# Side-chain preferences of a minibinder against a HEPN domain protein

The target was a HEPN domain protein, of which the sequence used here may represent a single domain. Its site was a largely helical surface, bordered by loops, on which hydrophobic side chains lay among acidic and basic ones.

Target sequence: MSEIDDLLRKAQRKLGAAKKLLGLEEYEDAISRAYYCIFHASKAALASENSFPKTHEGTLREFGLHFVKEKKLPRELGIIFSDAKSLRETADYALRPVLGSEDAEWIVEAAERFLKSVSEYLKRPS

Starting 80-residue minibinder: MSEEERERENRRRRAIRRFRYLAARAENKEEVRELFDKAVEELMEKLGMSEEEAKELLRKKAEEYDFDEAFEWVKEVARE

Here is the predicted structure of the unmutated complex.
Amino acid sequence: MSEIDDLLRKAQRKLGAAKKLLGLEEYEDAISRAYYCIFHASKAALASENSFPKTHEGTLREFGLHFVKEKKLPRELGIIFSDAKSLRETADYALRPVLGSEDAEWIVEAAERFLKSVSEYLKRPS
Amino acid sequence: MSEEERERENRRRRAIRRFRYLAARAENKEEVRELFDKAVEELMEKLGMSEEEAKELLRKKAEEYDFDEAFEWVKEVARE
């Protein structure tokens, strides 16, 4: 599906941006980009199940129900998505930096793993 | 919020995140028990929590994903 491919390509671009920002020690911006990698990848997966939730919270819940509960994807992806969403919210609301390299490194690695898992799943024959 | 409080919250968040990630990858209940015990110890020793507070925090975080078999094991271990 063209929409699924577009979402996966967008997720990949967000991951690339996150890695560059991490290298520049722009940790909160790297966190934001890595989160959106996960978000777009999750939307690609949900589109394959004809699910199009309207909110970030809805996307997280539907991803858990369709892929984690049904054991279609590894359980840790649900944790990655949930924790990444919380980190992005913290980064967005802070007036001053409160998150550091450890948080940014974790989410960039987590986003890469998330995107790889979703991409491999979506390439499987039905 | 003071810098000390912020650093404590960051350390707590990271400990919980590490535990949840490792527990989600666990293959059996005994592995979860081992991870749970280590997480409780870390919360008590490095973050000043009582044992009861640490166990309850980890149990509550497991309830967020009640469809995940590994976190059902966390809830069982927390009650023991």

The binder's first helix ran along the site, presenting a series of arginines to target Glu102, Asp103, Asp83 and Glu76, and a tyrosine to target Ile80. The binder loop preceding helix 4 reached target Gly64, Val68, Arg75 and Ile79.

All binding outcomes were computed from predicted structures, and nothing was measured. Each trial applied a set of mutations to the running best, initially the starting design. Residues below belong to the binder unless assigned to the target.

## Helix 1 and the acidic face of the target

Introduced into the starting binder, R14N+R20N+A26W was a predicted setback for binding. Arg14 had formed salt bridges with target Glu102 and Asp103, Arg20 had paired with target Asp83, and the Ala26 backbone had hydrogen-bonded to target Arg75. The variant could not be placed reliably, perhaps because short, neutral asparagines could not replace those ion pairs, although the bulky tryptophan may have contributed.

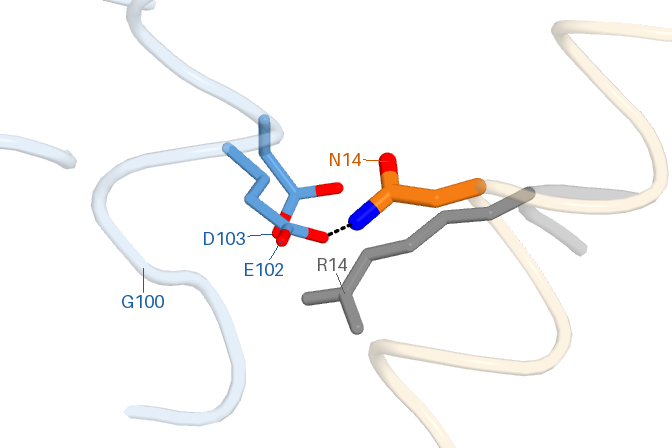
R14N near target Glu102 and Asp103, with the old side chain gray, the new one orange and target residues blue. In every panel, a dashed line is a polar contact in that particular model; the description keeps to bonds found in a majority of the models.

In the model, R20K+Y21F+F67Y appeared to leave the binder better at binding the target. Lys20 preserved the contacts with target Ile79 and Asp83, and Tyr67 those with target Gly64, Val68 and Lys69. Phe21 gave up a hydrogen bond to target Arg113 but added packing against target Ile79 and Trp106, plausibly suiting a nonpolar ring. Nearby, Arg17 switched its salt bridge from target Asp103 to Asp83. All three mutations were carried forward.

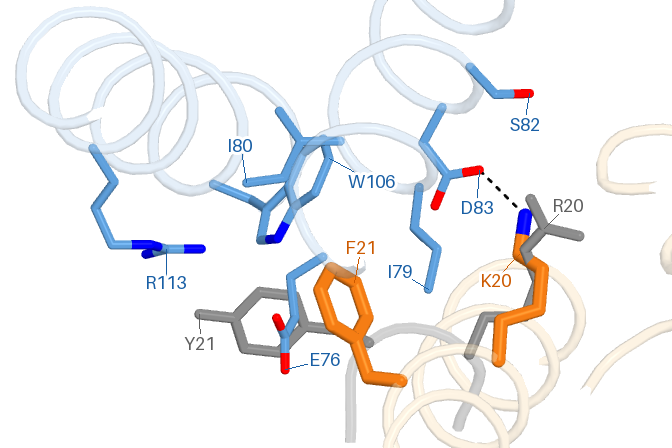
Y21F and R20K among target Glu76, Ile79, Ile80, Asp83, Trp106 and Arg113.

The next trial tested R13V+R17L+R25Q, and the computed verdict was a large loss. These helix 1 arginines had paired with target Asp103, Asp83 and Glu76, respectively. No dependable complex emerged, suggesting that this acidic face needed more positive charge opposite it.

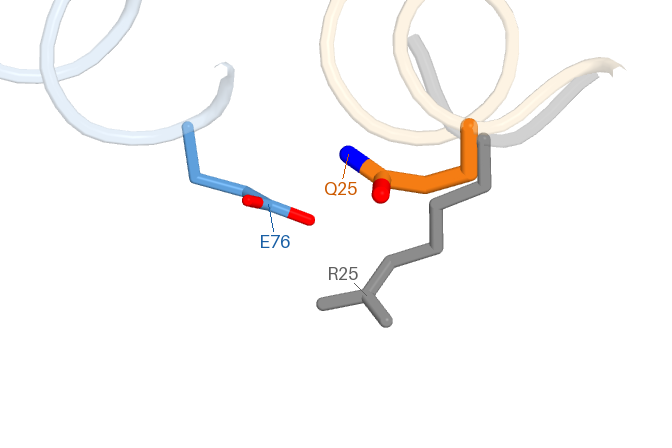
R25Q beside target Glu76, with the variant laid onto the earlier design's pose.

For the binder in complex with the target, R13K+Y67V was predicted to reduce affinity sharply. Arg13 had rested on target Leu87 while reaching target Asp103, and Tyr67 had covered the patch around target Val68. The binding mode became uncertain despite the conserved charge, so arginine's forked head, the aromatic ring or both may have mattered.

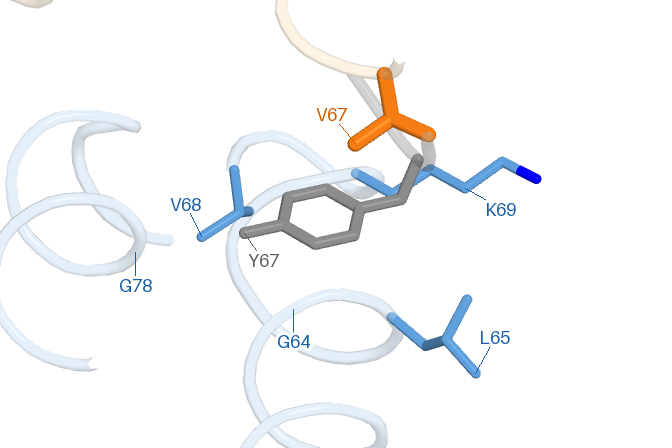
Y67V against target Gly64, Val68 and Lys69.

In the N10K+R25K variant, modelled recognition of the target was about equal to that of the running best, which was retained. Lys10 lay against target Glu102, where asparagine had only brushed target Val98 and Asp103. However, Lys25 lost the salt bridge to target Glu76 and Arg13 left target Leu87, so small effects may have cancelled.

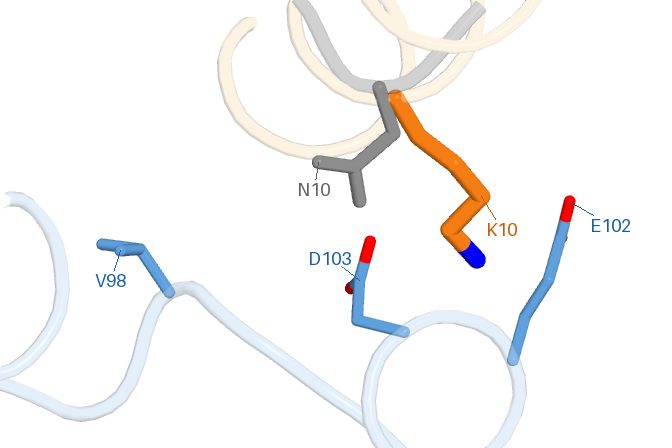
N10K near target Val98, Glu102 and Asp103.

R6M+R13Y+E69N appeared highly detrimental to predicted binding. Arg6 had leaned on target Val98, while Glu69, in helix 4, had scarcely reached target Arg75. Tyrosine could not reproduce the Arg13 salt bridge to target Asp103, one possible reason why the variant found no convincing placement.

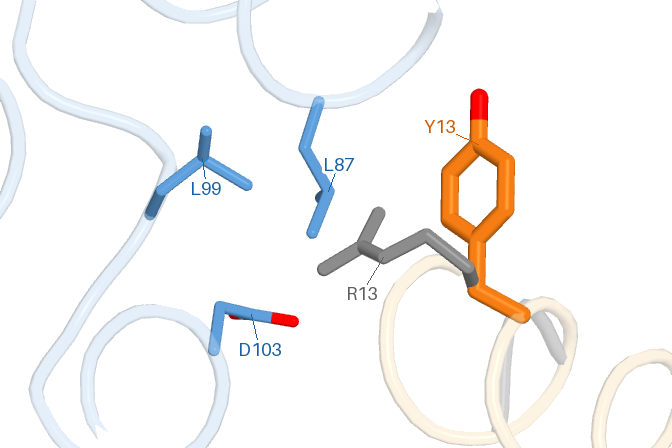
R13Y superimposed on the earlier pose, beside target Leu87, Leu99 and Asp103.

## The end of helix 1 and the adjacent loop

Introducing K20Q+R25E+A26K+Y65W was a major setback for computed binding. Lys20 and Arg25 had paired with target Asp83 and Glu76, Ala26 had grazed target Arg75, and Tyr65 had hydrogen-bonded to target Ser82. The new arrangement was unresolved, but removing two ion pairs and setting a glutamate opposite target Glu76 was probably unfavorable.

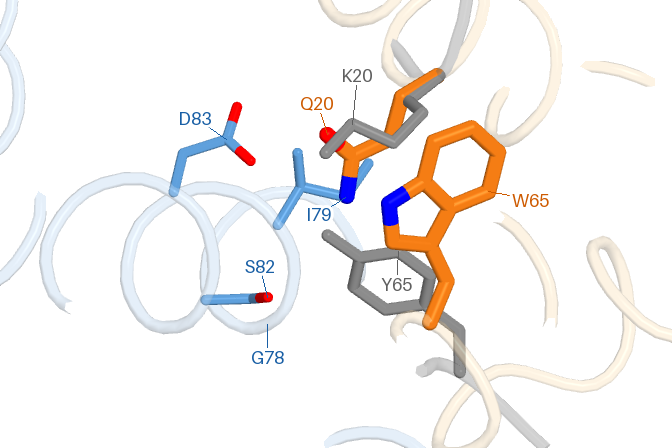
Y65W and K20Q overlaid on the earlier pose, with target Ile79, Ser82 and Asp83.

In the model, A24V+R25K left the binder far better at binding the target. Val24 kept the backbone hydrogen bond to target Arg75 and added packing against target Arg75, Glu76 and Ile79, whereas Lys25 again lost the salt bridge to target Glu76. The branched valine plausibly filled space that alanine had left open, although it was not tested alone. Both mutations entered the running best.

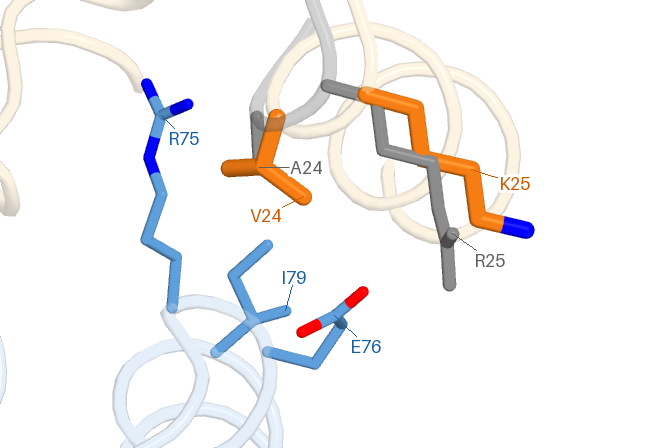
A24V and R25K beside target Arg75, Glu76 and Ile79.

For R13M+E64P+A70Q, the predicted verdict was a heavy loss. Arg13 had bridged to target Asp103, Glu64 had hydrogen-bonded to target Ser82, and Ala70 had made marginal contact with target Arg75. No trustworthy complex was obtained. Methionine removed a charge and proline may have distorted helix 3, effects this trial could not separate.

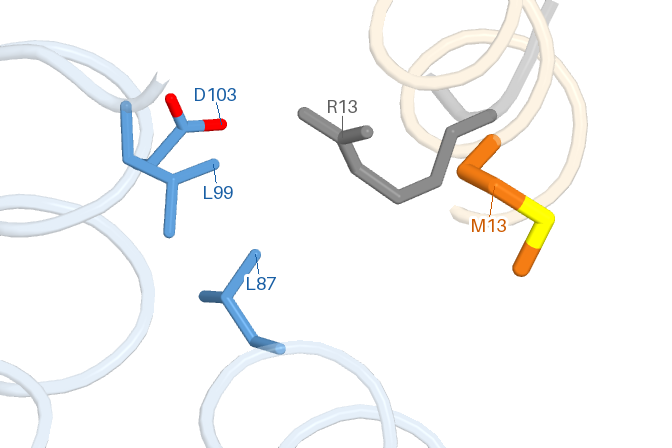
R13M near target Leu87, Leu99 and Asp103.

R6I+K20R+Y67N was, by prediction, a strongly affinity-reducing change. Ile6 still touched target Val98 and removed a like-charge approach to target Arg96, while Arg20 kept its bridge to target Asp83. Asn67, however, reached only target Gly64, leaving target Val68 and Lys69, and Phe21 lost contact with target Ile79 and Trp106. Poorer packing in both regions offered a likely explanation.

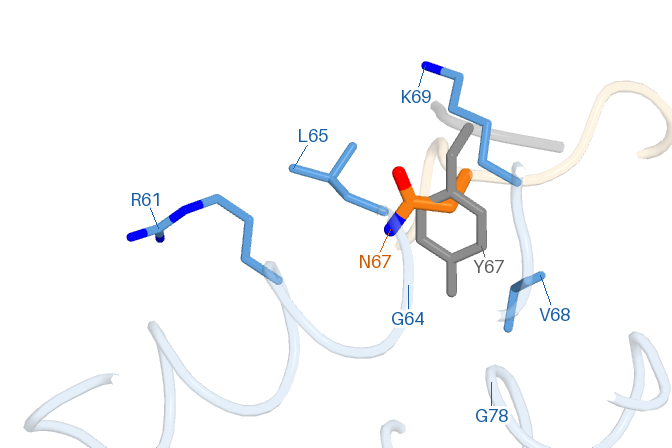
Y67N facing target Gly64, Val68 and Lys69.

## The loop opposite the target's arginines

In the R6K+E64F+D66N+D68S variant, predicted recognition was far poorer than in the running best. Arg6 and Glu64 had contacted target Val98 and Ser82, and the loop's Asp66 and Asp68 had paired with target Arg61 and Arg75. The binder had no well-defined position afterwards, possibly because so much negative charge was withdrawn at once.

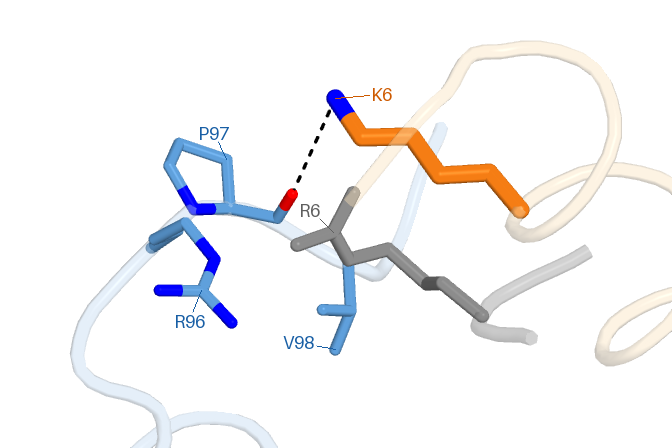
R6K beside target Arg96, Pro97 and Val98.

N10A+A15I+L22K+D68L appeared beneficial to modelled binding. Leu68 exchanged a salt bridge with target Arg75 for packing on that residue and target Val68, a reminder that arginine also offers a nonpolar stem. Ala10 gave up a hydrogen bond to the backbone of target Val98, and positions 15 and 22 had no stable target contact before or after. Elsewhere, Lys25 gained a bridge to target Glu76, while Arg13, Val24 and Glu64 lost touch with target Leu87, Glu76 and Ser82, respectively. The four mutations were carried forward, their separate contributions unknown.

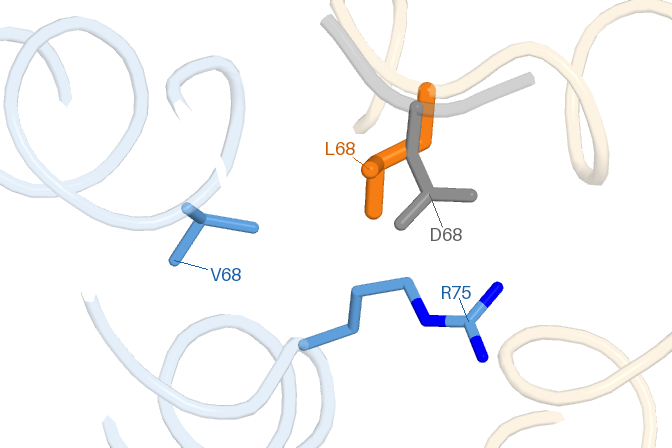
D68L against target Val68 and Arg75.

Introduced into this new running best, E9L+D66A was a setback for predicted binding. Position 9 did not engage the target steadily with either side chain. Ala66 lost the salt bridge to target Arg61, the most visible candidate for the decline, even though Glu64 recovered its hydrogen bond to target Ser82.

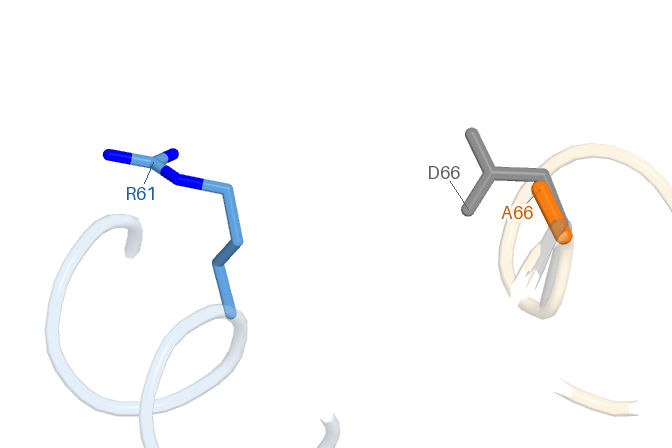
D66A opposite target Arg61.

In the model, R13I+D66A left the binder far worse at binding the target. The side chains that had bridged to target Asp103 and Arg61 were both gone, and no reliable complex remained. Since the preceding variant had stayed in place with D66A, the further damage probably came from replacing Arg13 with a short hydrophobic residue.

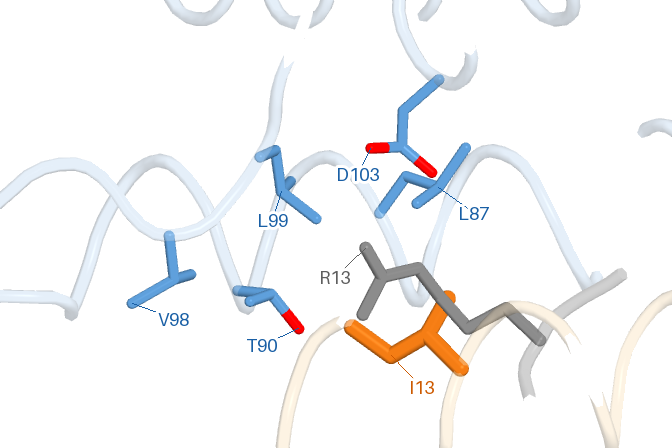
R13I among target Leu87, Val98, Leu99 and Asp103.

## The aromatic contacts and their neighbors

The computed verdict on R17W+Y65S+D66Y+Y67A was a large loss. Arg17 had paired with target Asp83 and lain against target Trp106, while the three loop residues had engaged the target from Arg61 through Val68 to Ser82. With two salt bridges removed and both original tyrosines cut back, the failure to find a clear binding mode had several possible causes.

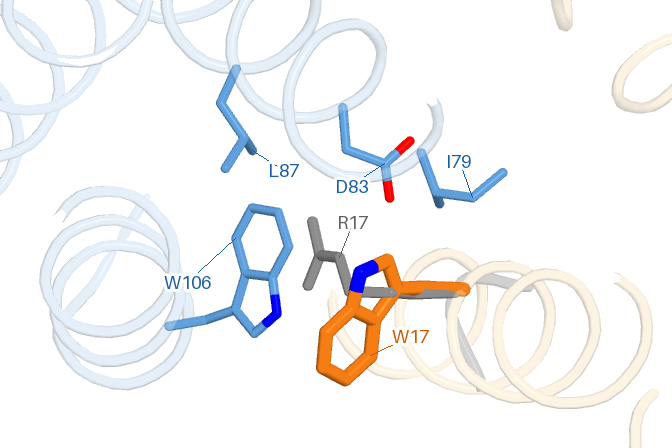
R17W laid onto the earlier pose, near target Asp83, Leu87 and Trp106.

R13M+V24A was expected from the calculation to reduce affinity greatly. It removed the charge facing target Asp103 and shortened the side chain nestled against target Arg75 and Ile79. The complex was again poorly defined, as with every replacement of Arg13, suggesting that methionine's length could not stand in for arginine's polar head.

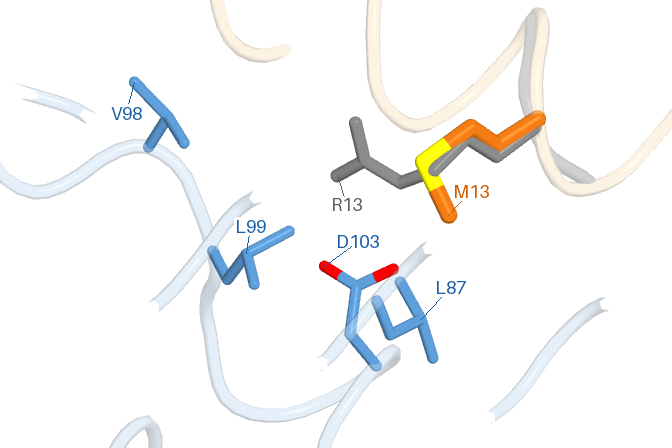
R13M superimposed on the earlier pose, with target Leu87, Val98, Leu99 and Asp103.

With V32I+K38E+Y65L, predicted recognition roughly matched that of the running best, which stayed unchanged. Positions 32 and 38, in helix 2, made no steady target contact. Leu65 still packed against target Ile79 and Ser82 without tyrosine's hydrogen bond, implying that the hydroxyl was dispensable here. Arg13 gained contacts with target Val98 and Leu99, while Lys25 parted from target Glu76.

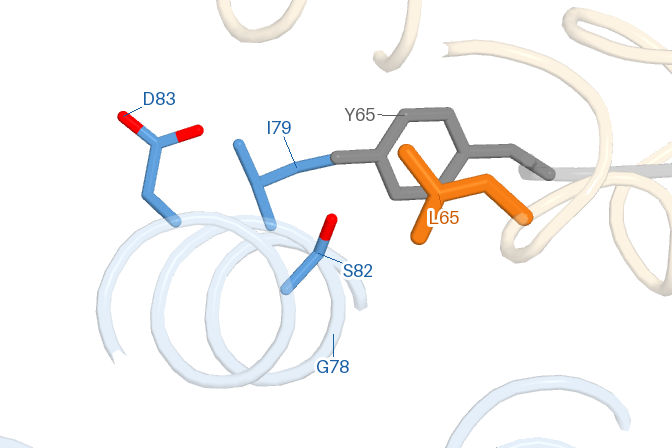
Y65L beside target Gly78, Ile79 and Ser82.

M1T+R17F+F21W+Y67M appeared severely detrimental to computed binding. Met1 had touched target Val98, Arg17 had bridged to target Asp83, and Phe21 and Tyr67 had covered the patches around target Ile80 and Val68. The variant could not be positioned with confidence. Lost charge, crowding by tryptophan or removal of the loop's ring could each have contributed.

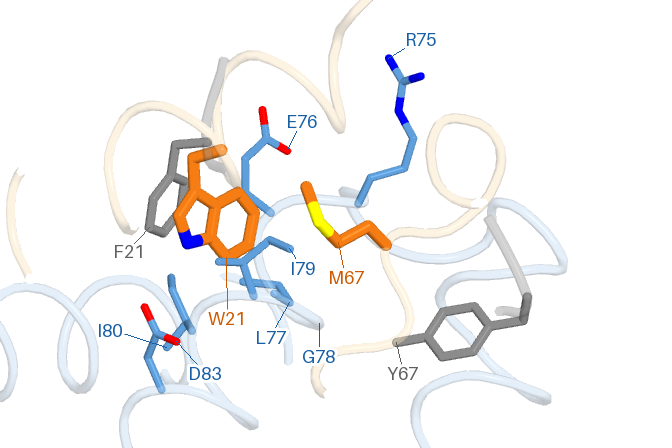
F21W and Y67M overlaid on the earlier pose, with target Arg75, Glu76, Ile79 and Ile80.

Introducing M1Q+V24A+K25R+Y67R was a large setback for predicted binding. Gln1 left target Val98, Ala24 kept its backbone hydrogen bond but stopped packing against target Arg75, and Arg25 did not engage target Glu76. Arg67 retained only target Gly64 from the tyrosine's patch and approached target Arg61, whose salt bridge with Asp66 disappeared. Repulsion may therefore have compounded the thinner packing.

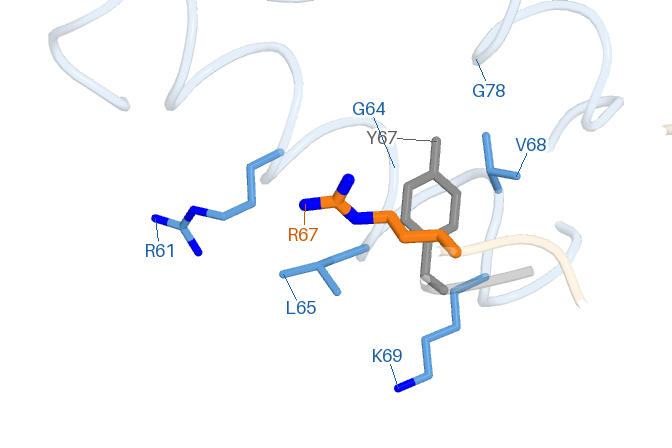
Y67R near target Arg61, Gly64, Val68 and Lys69.

## The interface as a whole

The best design overall arose in the twelfth trial and differed from the start by N10A+A15I+R20K+Y21F+L22K+A24V+R25K+F67Y+D68L. It was predicted to bind far better than the starting design, and its interface was modelled with confidence.

Final sequence: MSEEEREREARRRRIIRRFKFKAVKAENKEEVRELFDKAVEELMEKLGMSEEEAKELLRKKAEEYDYLEAFEWVKEVARE

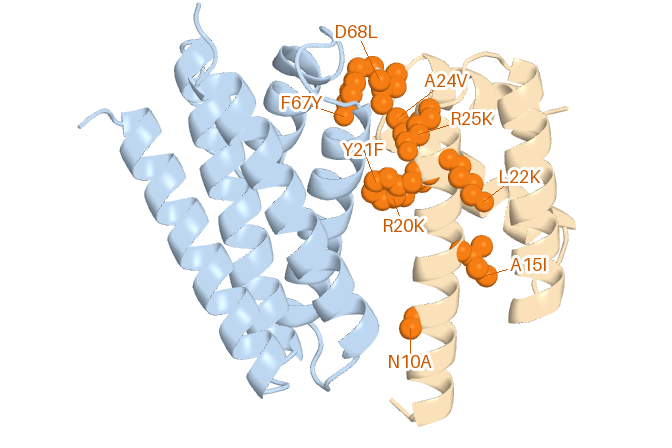
The final complex, with the target pale blue, the binder pale orange and side chains that differ from the start as orange spheres.

The predictions favored a row of positive side chains along helix 1, with Arg13 facing target Asp103, Arg14 facing target Glu102, and Arg17 and Lys20 sharing target Asp83. The case for arginine was strongest at position 13, although its replacements, lysine included, always came with other mutations. The salt bridge from position 25 to target Glu76 seemed more expendable.

Around target Ile79, the favored designs carried close nonpolar packing, with phenylalanine at 21, valine at 24, tyrosine or leucine at 65, and the unvaried Phe71. In the loop, they combined an aspartate at 66 for target Arg61, an aromatic ring at 67 across target Gly64, Val68 and Lys69, and a leucine at 68 against target Val68 and Arg75.

The changes to avoid, on these predictions, were combinations that stripped positive charge from the contact face of helix 1, removed the acid at 66, shrank Val24, or exchanged the ring at 67 for a small, flexible or positively charged side chain.